# Minibinder design against a Toprim domain-containing protein

The target was a Toprim domain-containing protein from Bacilli.

Target sequence: MKVIVVEGKSDKLRIAPLIAEPVTILCTNGTVSATRLEELLQPYEGQDMIILVDADSSGDKLRKLVKREFPEANHFYIDRRYKEVATTPLRILKDVLITANIQVNKLLIEG

Starting binder: SLEPLIDLIVGLLGFNQFIINGELTDEVKKDFIKMLNKTVKKSKDKKYMEKQKKIVLKMAEELIKEAQ

Co-folded model of the target and the binder:
Amino acid sequence: MKVIVVEGKSDKLRIAPLIAEPVTILCTNGTVSATRLEELLQPYEGQDMIILVDADSSGDKLRKLVKREFPEANHFYIDRRYKEVATTPLRILKDVLITANIQVNKLLIEG
Amino acid sequence: SLEPLIDLIVGLLGFNQFIINGELTDEVKKDFIKMLNKTVKKSKDKKYMEKQKKIVLKMAEELIKEAQ
């Protein structure tokens, strides 16, 4: 089972329709504490964990905690121009998901 | 370009996933409306997109009613 970690429900709103396979999408909801991160992610330890968070200081801090606490997690990045996952063009998000080996709905992209 | 319209449709599909999964909250509703408003604000044809937003909102209301 694959797990994608995003920061907020708006990020989940945007990426969930793009995915064409069973994936659990977890929202950190702005947590920056190691304790709360462990509470969220520990039940999914051992699964294929994909970190896709905002390209800002909040996301950078979260990634540092994840790298320390869950070193086997796989990190993927959006271009810093877009700042947030929720505001990243759909075409870009699909490319990131494909790179992360996630099956995507190709019929939602023009041409 | 169909990109702004596709953004509205994708937003509706994501909203429906929260409904189906029993995860719909007032926060999700607010985030959904915020996402729709951002899409319209960034579009080139605001009049057309305001009309499309209203249609999407009506669809969202019907999805909520059907889940009850």

All structures and binding outcomes described here came from computational prediction, not from measurement.

## Contacts along helices 1 and 2

The first step was G14Y+F15Q, in the binder's helix 1. Gly14 had grazed the target's Leu13 and Pro17, and Phe15 had grazed the same leucine. The pair was predicted to be harmful. The variant had no reliable placement on the target. Crowding by tyrosine or loss of the phenylalanine ring could have been responsible.

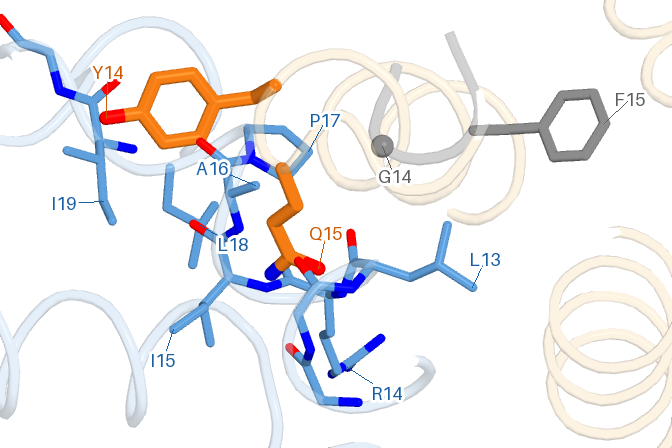
G14Y+F15Q overlaid on the earlier pose near target Leu13 and Pro17, with old side chains in gray, new ones in orange and target residues in blue. In every panel, a dashed line is a polar contact in that particular model; the discussion ignores those that don't recur across predictions.

In helix 2, E27Q replaced a glutamate that formed a salt bridge with target Lys9. The result was expected to be a weaker binder, and its pose was uncertain. Glutamine has nearly the same shape but no charge, which suggested that the attraction to the lysine mattered.

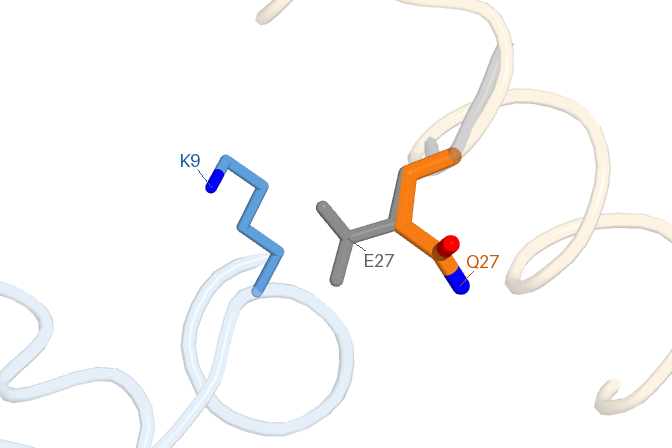
E27Q laid onto the earlier pose, with target Lys9.

Binder Met35, also in helix 2, lay against the target's Leu13 and Arg14 before the replacement M35W. This was predicted to be harmful. No dependable complex emerged, perhaps because a broad, rigid indole could not follow the surface as flexible methionine did.

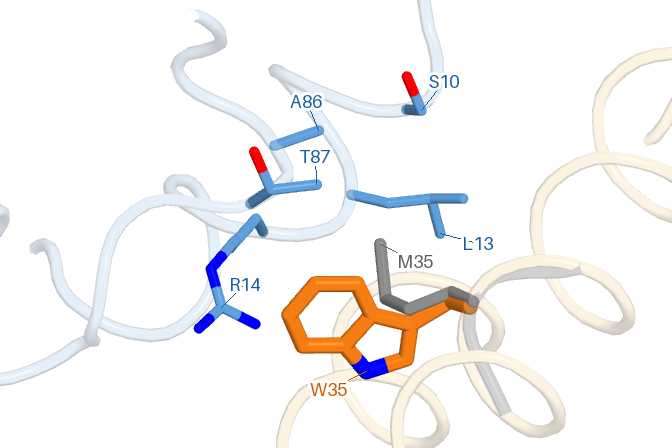
M35W superimposed on the earlier pose, among target Ser10, Leu13, Arg14, Ala86 and Thr87.

D7N changed the helix 1 aspartate that paired with target Arg14. A weaker binder was expected, with no trustworthy pose. Asparagine can form hydrogen bonds but not a salt bridge, so the missing negative charge was the likely cause.

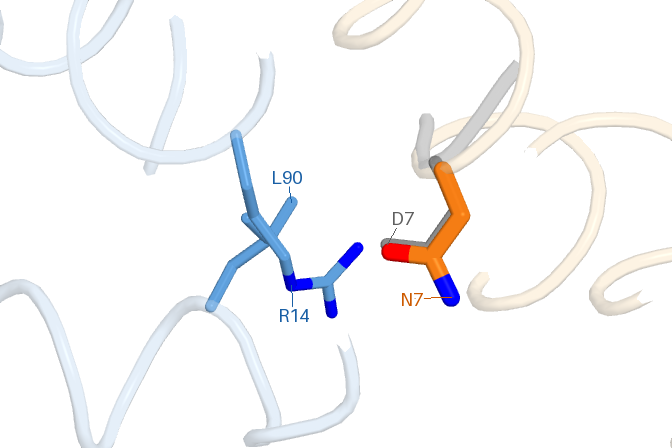
D7N beside target Arg14 and Leu90.

G14A added just a methyl group where the binder's glycine brushed target Leu13 and Pro17. The prediction marked it as harmful, and the binder's position was left in doubt. Alanine usually stabilizes a helix relative to glycine, so the result suggested that there was little room for any side chain here.

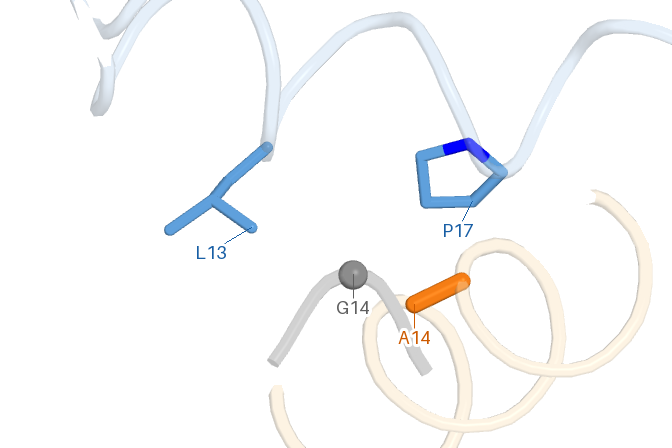
G14A with target Leu13 and Pro17.

## Position 31 and residues away from the target

The next step was D31E+L63M. Binder Asp31, in helix 2, rested on target Ser10, while Leu63, in helix 3, had no lasting contact with the target. The variant was expected to be a much stronger binder and became the baseline. Glu31 only skimmed target Ser10 and Leu13, Met63 stayed out of the interface, and binder Glu27 gained packing against target Lys9. The longer acid may have let helix 2 settle better beside that lysine, but neither replacement was tried alone, so the credit could not be assigned.

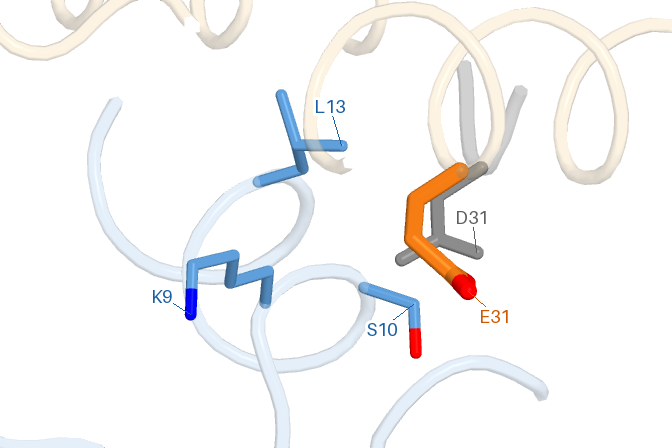
D31E near target Lys9, Ser10 and Leu13.

I20T altered a helix 1 residue that made no consistent contact with the target. It was predicted to be helpful and was carried forward in the baseline. Thr20 also stayed clear of the target, although binder Met35 now reached target Ser10. The effect was presumably indirect, and the contacts did not explain it.

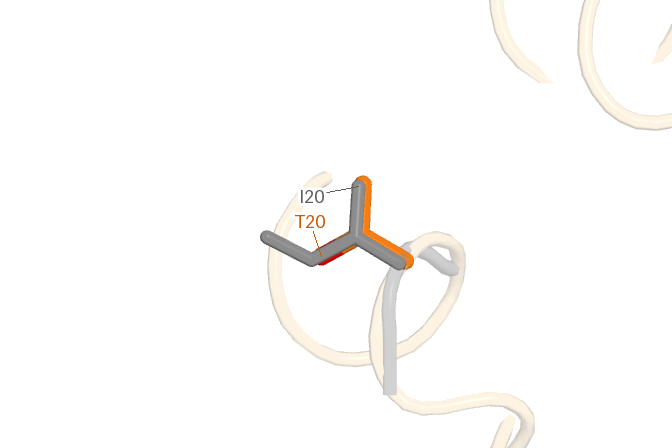
I20T, with no target residue near enough to be drawn.

## The loop and the neighboring helices

I6V+E23Q changed two separate sites in the binder. Ile6 in helix 1 lightly touched target Leu90, Leu108 and Glu110, and Glu23 in the loop formed a salt bridge with target Lys12. Together the replacements were predicted to be very harmful. Val6 still grazed the leucines but no longer reached Glu110, and Gln23 held Lys12 through a hydrogen bond. Trading an ion pair for a neutral bond was a plausible cause, though the shorter valine may have contributed.

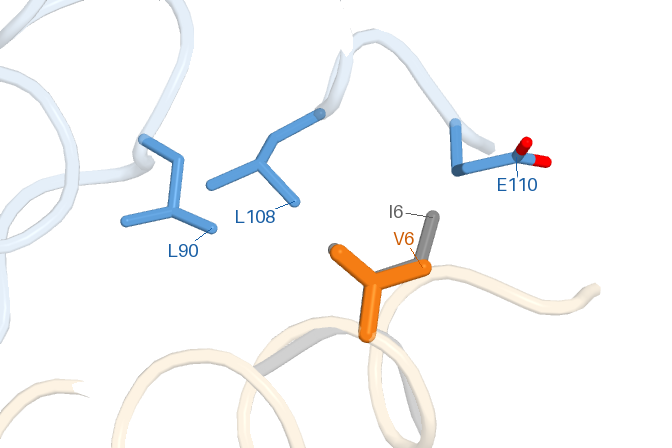
I6V next to target Leu90, Leu108 and Glu110.

M35E put an acid in place of the binder methionine, which by then lay across target Ser10, Leu13 and Arg14. This design was expected to bind more weakly than the baseline. Glu35 kept only the packing on Ser10 and formed no salt bridge with the arginine. Taken with the tryptophan result, this suggested a site suited to a slender, nonpolar side chain.

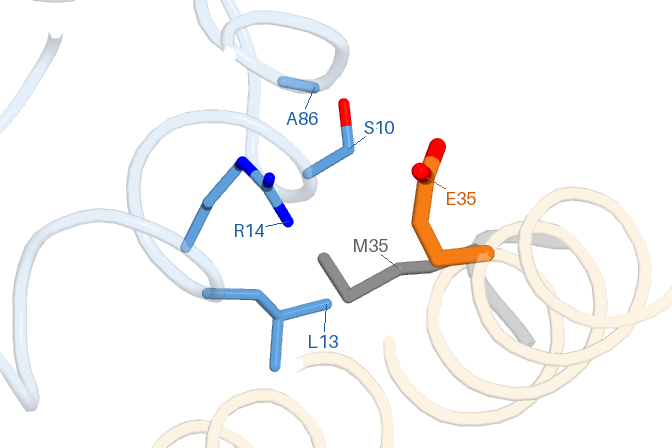
M35E with target Ser10, Leu13, Arg14 and Ala86.

Binder Phe18, in helix 1, leaned on target Lys12 and Leu13, and F18L exchanged it for a smaller hydrophobic residue. The replacement was predicted to be harmful. Leu18 met the same partners, but binder Met35 lost its contact with target Ser10. The aromatic ring probably covered the leucine and the hydrocarbon stem of the lysine more fully.

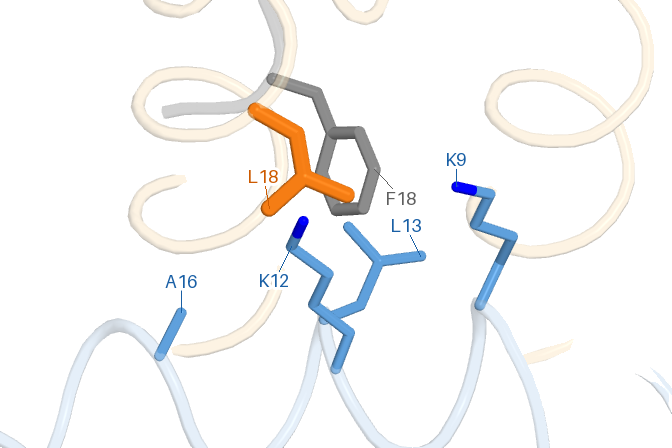
F18L facing target Lys9, Lys12, Leu13 and Ala16.

G14W returned to the binder glycine that passed close to target Leu13 and Pro17. The variant was expected to be a far weaker binder, and it could not be placed with confidence. Alanine, tyrosine (alongside F15Q) and tryptophan had now all fared worse, consistent with helix 1 lying too near the target here to fit a side chain.

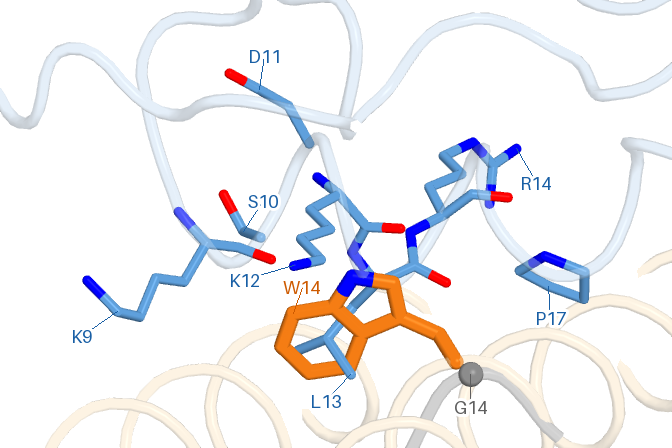
G14W overlaid on the earlier pose, with target residues including Lys12, Leu13, Arg14 and Pro17.

E31H replaced the helix 2 glutamate that made glancing contact with target Lys9, Ser10 and Leu13. It was predicted to be strongly harmful. His31 nevertheless packed against Lys9 and hydrogen-bonded to Ser10, and binder Val10 gained contact with target Leu108. These additions apparently did not make up for removing a negative charge from a lysine-rich area.

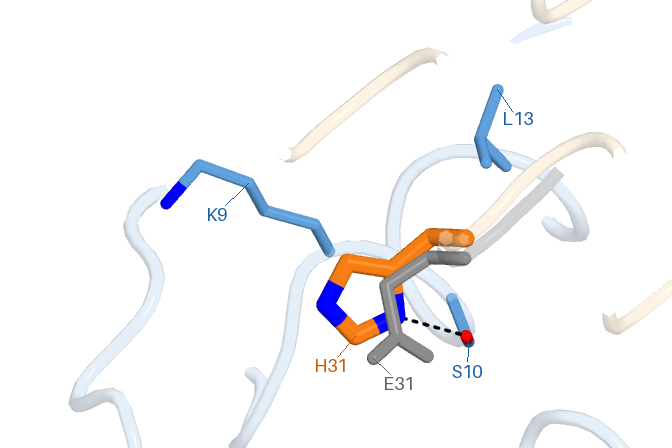
E31H among target Lys9, Ser10 and Leu13.

In E23D+F32I, the binder residues replaced were the loop glutamate paired with target Lys12 and a helix 2 phenylalanine that just reached target Leu13. A much weaker binder was expected, and no convincing pose was found. Aspartate kept the charge but may have been too short for the lysine, while isoleucine may have disturbed the binder's own packing. The step did not separate these possibilities.

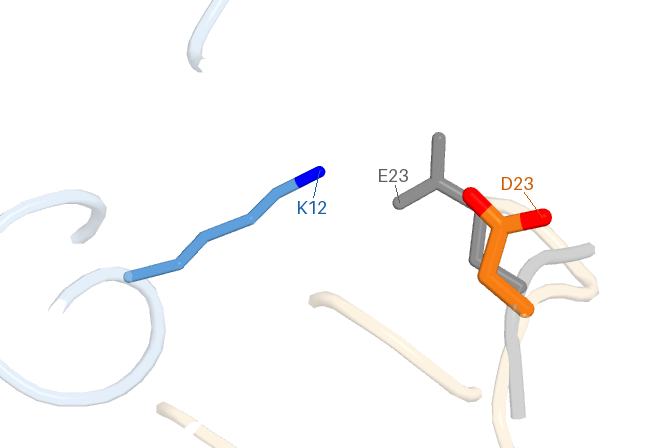
E23D laid onto the earlier pose, beside target Lys12.

## Helix 1 beside the target's Leu13 and Pro17

G11L introduced a side chain at a helix 1 glycine that had only faint contact with target Leu13. The replacement was predicted to be helpful and joined the baseline. Leu11 itself still only brushed that residue, while binder Met35 shifted from target Leu13 and Arg14 to Ala86. Leucine may have steadied the helix and filled space next to the methionine. Evidently Met35 did not need those particular earlier partners.

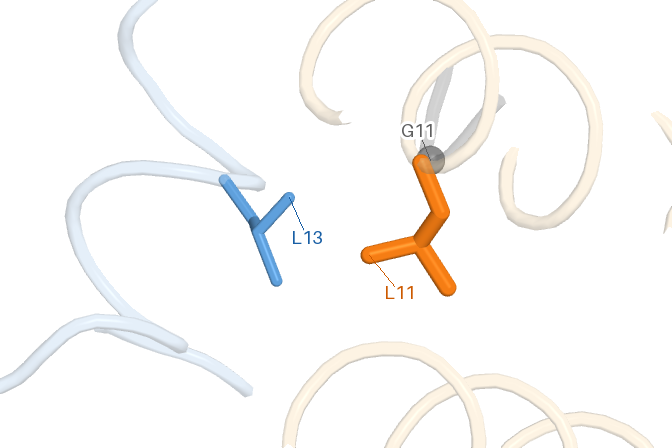
G11L with target Leu13.

L11M then swapped that lightly touching binder leucine for methionine. The variant was expected to be a far weaker binder. Met11 grazed target Leu13 and Arg14, binder Met35 moved back from target Ala86 to Leu13, and the binder's own Leu13 lost its packing on target Pro17. Methionine is also hydrophobic and favors helices, so leucine's advantage probably lay in its branched shape.

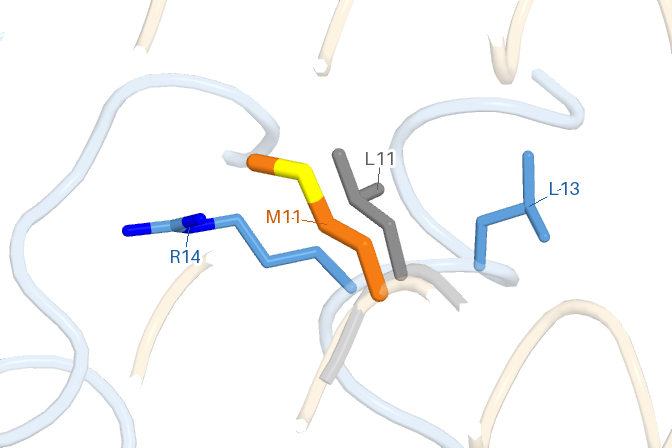
L11M near target Leu13 and Arg14.

V10I+V28A enlarged one binder valine and trimmed another. Val10 in helix 1 sat against target Pro17, Leu90 and Leu108, and Val28 in helix 2 against target Lys9. The combination was predicted to be very harmful. Both new residues kept the same partners, but a salt bridge between binder Lys38 and target Glu84 disappeared. A small shift of the helices could have done this, though neither replacement could be singled out.

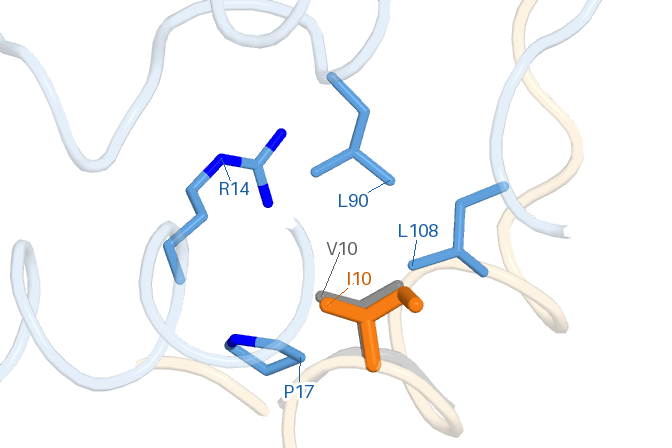
V10I surrounded by target Arg14, Pro17, Leu90 and Leu108.

Q17F changed the helix 1 glutamine that rested on target Ala16. It was predicted to be harmless but no real gain, so the baseline stayed as it was. Phe17 lay on the same alanine and found no further partner, suggesting that extra hydrophobic bulk had little to engage there.

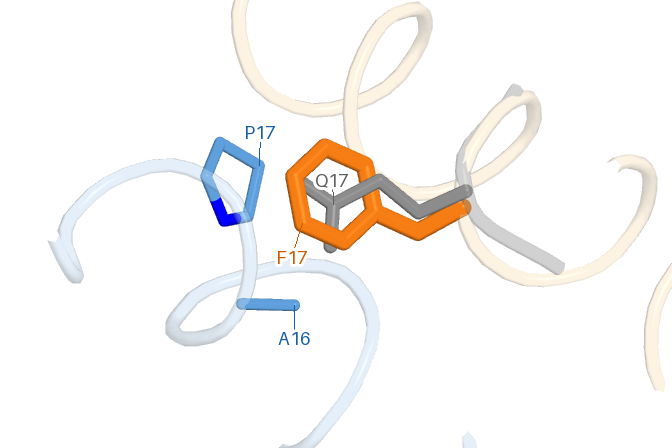
Q17F beside target Ala16 and Pro17.

## The resulting complex

The best design overall carried G11L+I20T+D31E+L63M. It was expected to be a much stronger binder than the starting design, and its interface was predicted with confidence.

Final binder: SLEPLIDLIVLLLGFNQFITNGELTDEVKKEFIKMLNKTVKKSKDKKYMEKQKKIVLKMAEEMIKEAQ

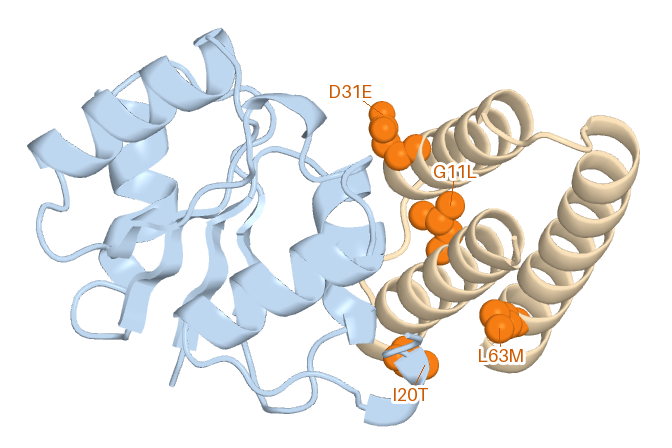
The whole final complex, with the target in pale blue, the binder in pale orange and side chains that differ from the start as orange spheres.

## What this target wants from a binder

The predictions favored acidic residues facing the target's basic side chains. In the final model, binder Asp7 paired with target Arg14, Glu27 with Lys9, and Glu23 with Lys12. Neutral amides were disfavored at positions 7 and 27, while the evidence at position 23 came only from paired replacements. Binder Glu31 also lay against target Lys9 and was much preferred to histidine. Further salt bridges, not tested directly, joined binder Glu3 to target Arg91 and binder Lys38 to target Glu84.

For the nonpolar contacts, the predictions favored particular shapes. Binder position 18 preferred phenylalanine to leucine over target Lys9, Lys12 and Leu13. Position 35 suited flexible methionine, which ended against target Ser10 and Ala86, and position 11 suited leucine over glycine or methionine. Binder Val10 on target Pro17, Leu90 and Leu108, binder Leu13 on target Pro17, and binder Val28 on target Lys9 supplied further packing. Binder position 17 accepted either glutamine or phenylalanine.

The changes to avoid, by these predictions, were adding a side chain at binder Gly14, neutralizing the acids that face the target's lysines and Arg14, and putting a large ring or an acid at position 35. Extra contacts alone did not signal stronger predicted binding, and a position off the interface, such as binder Thr20, could still matter.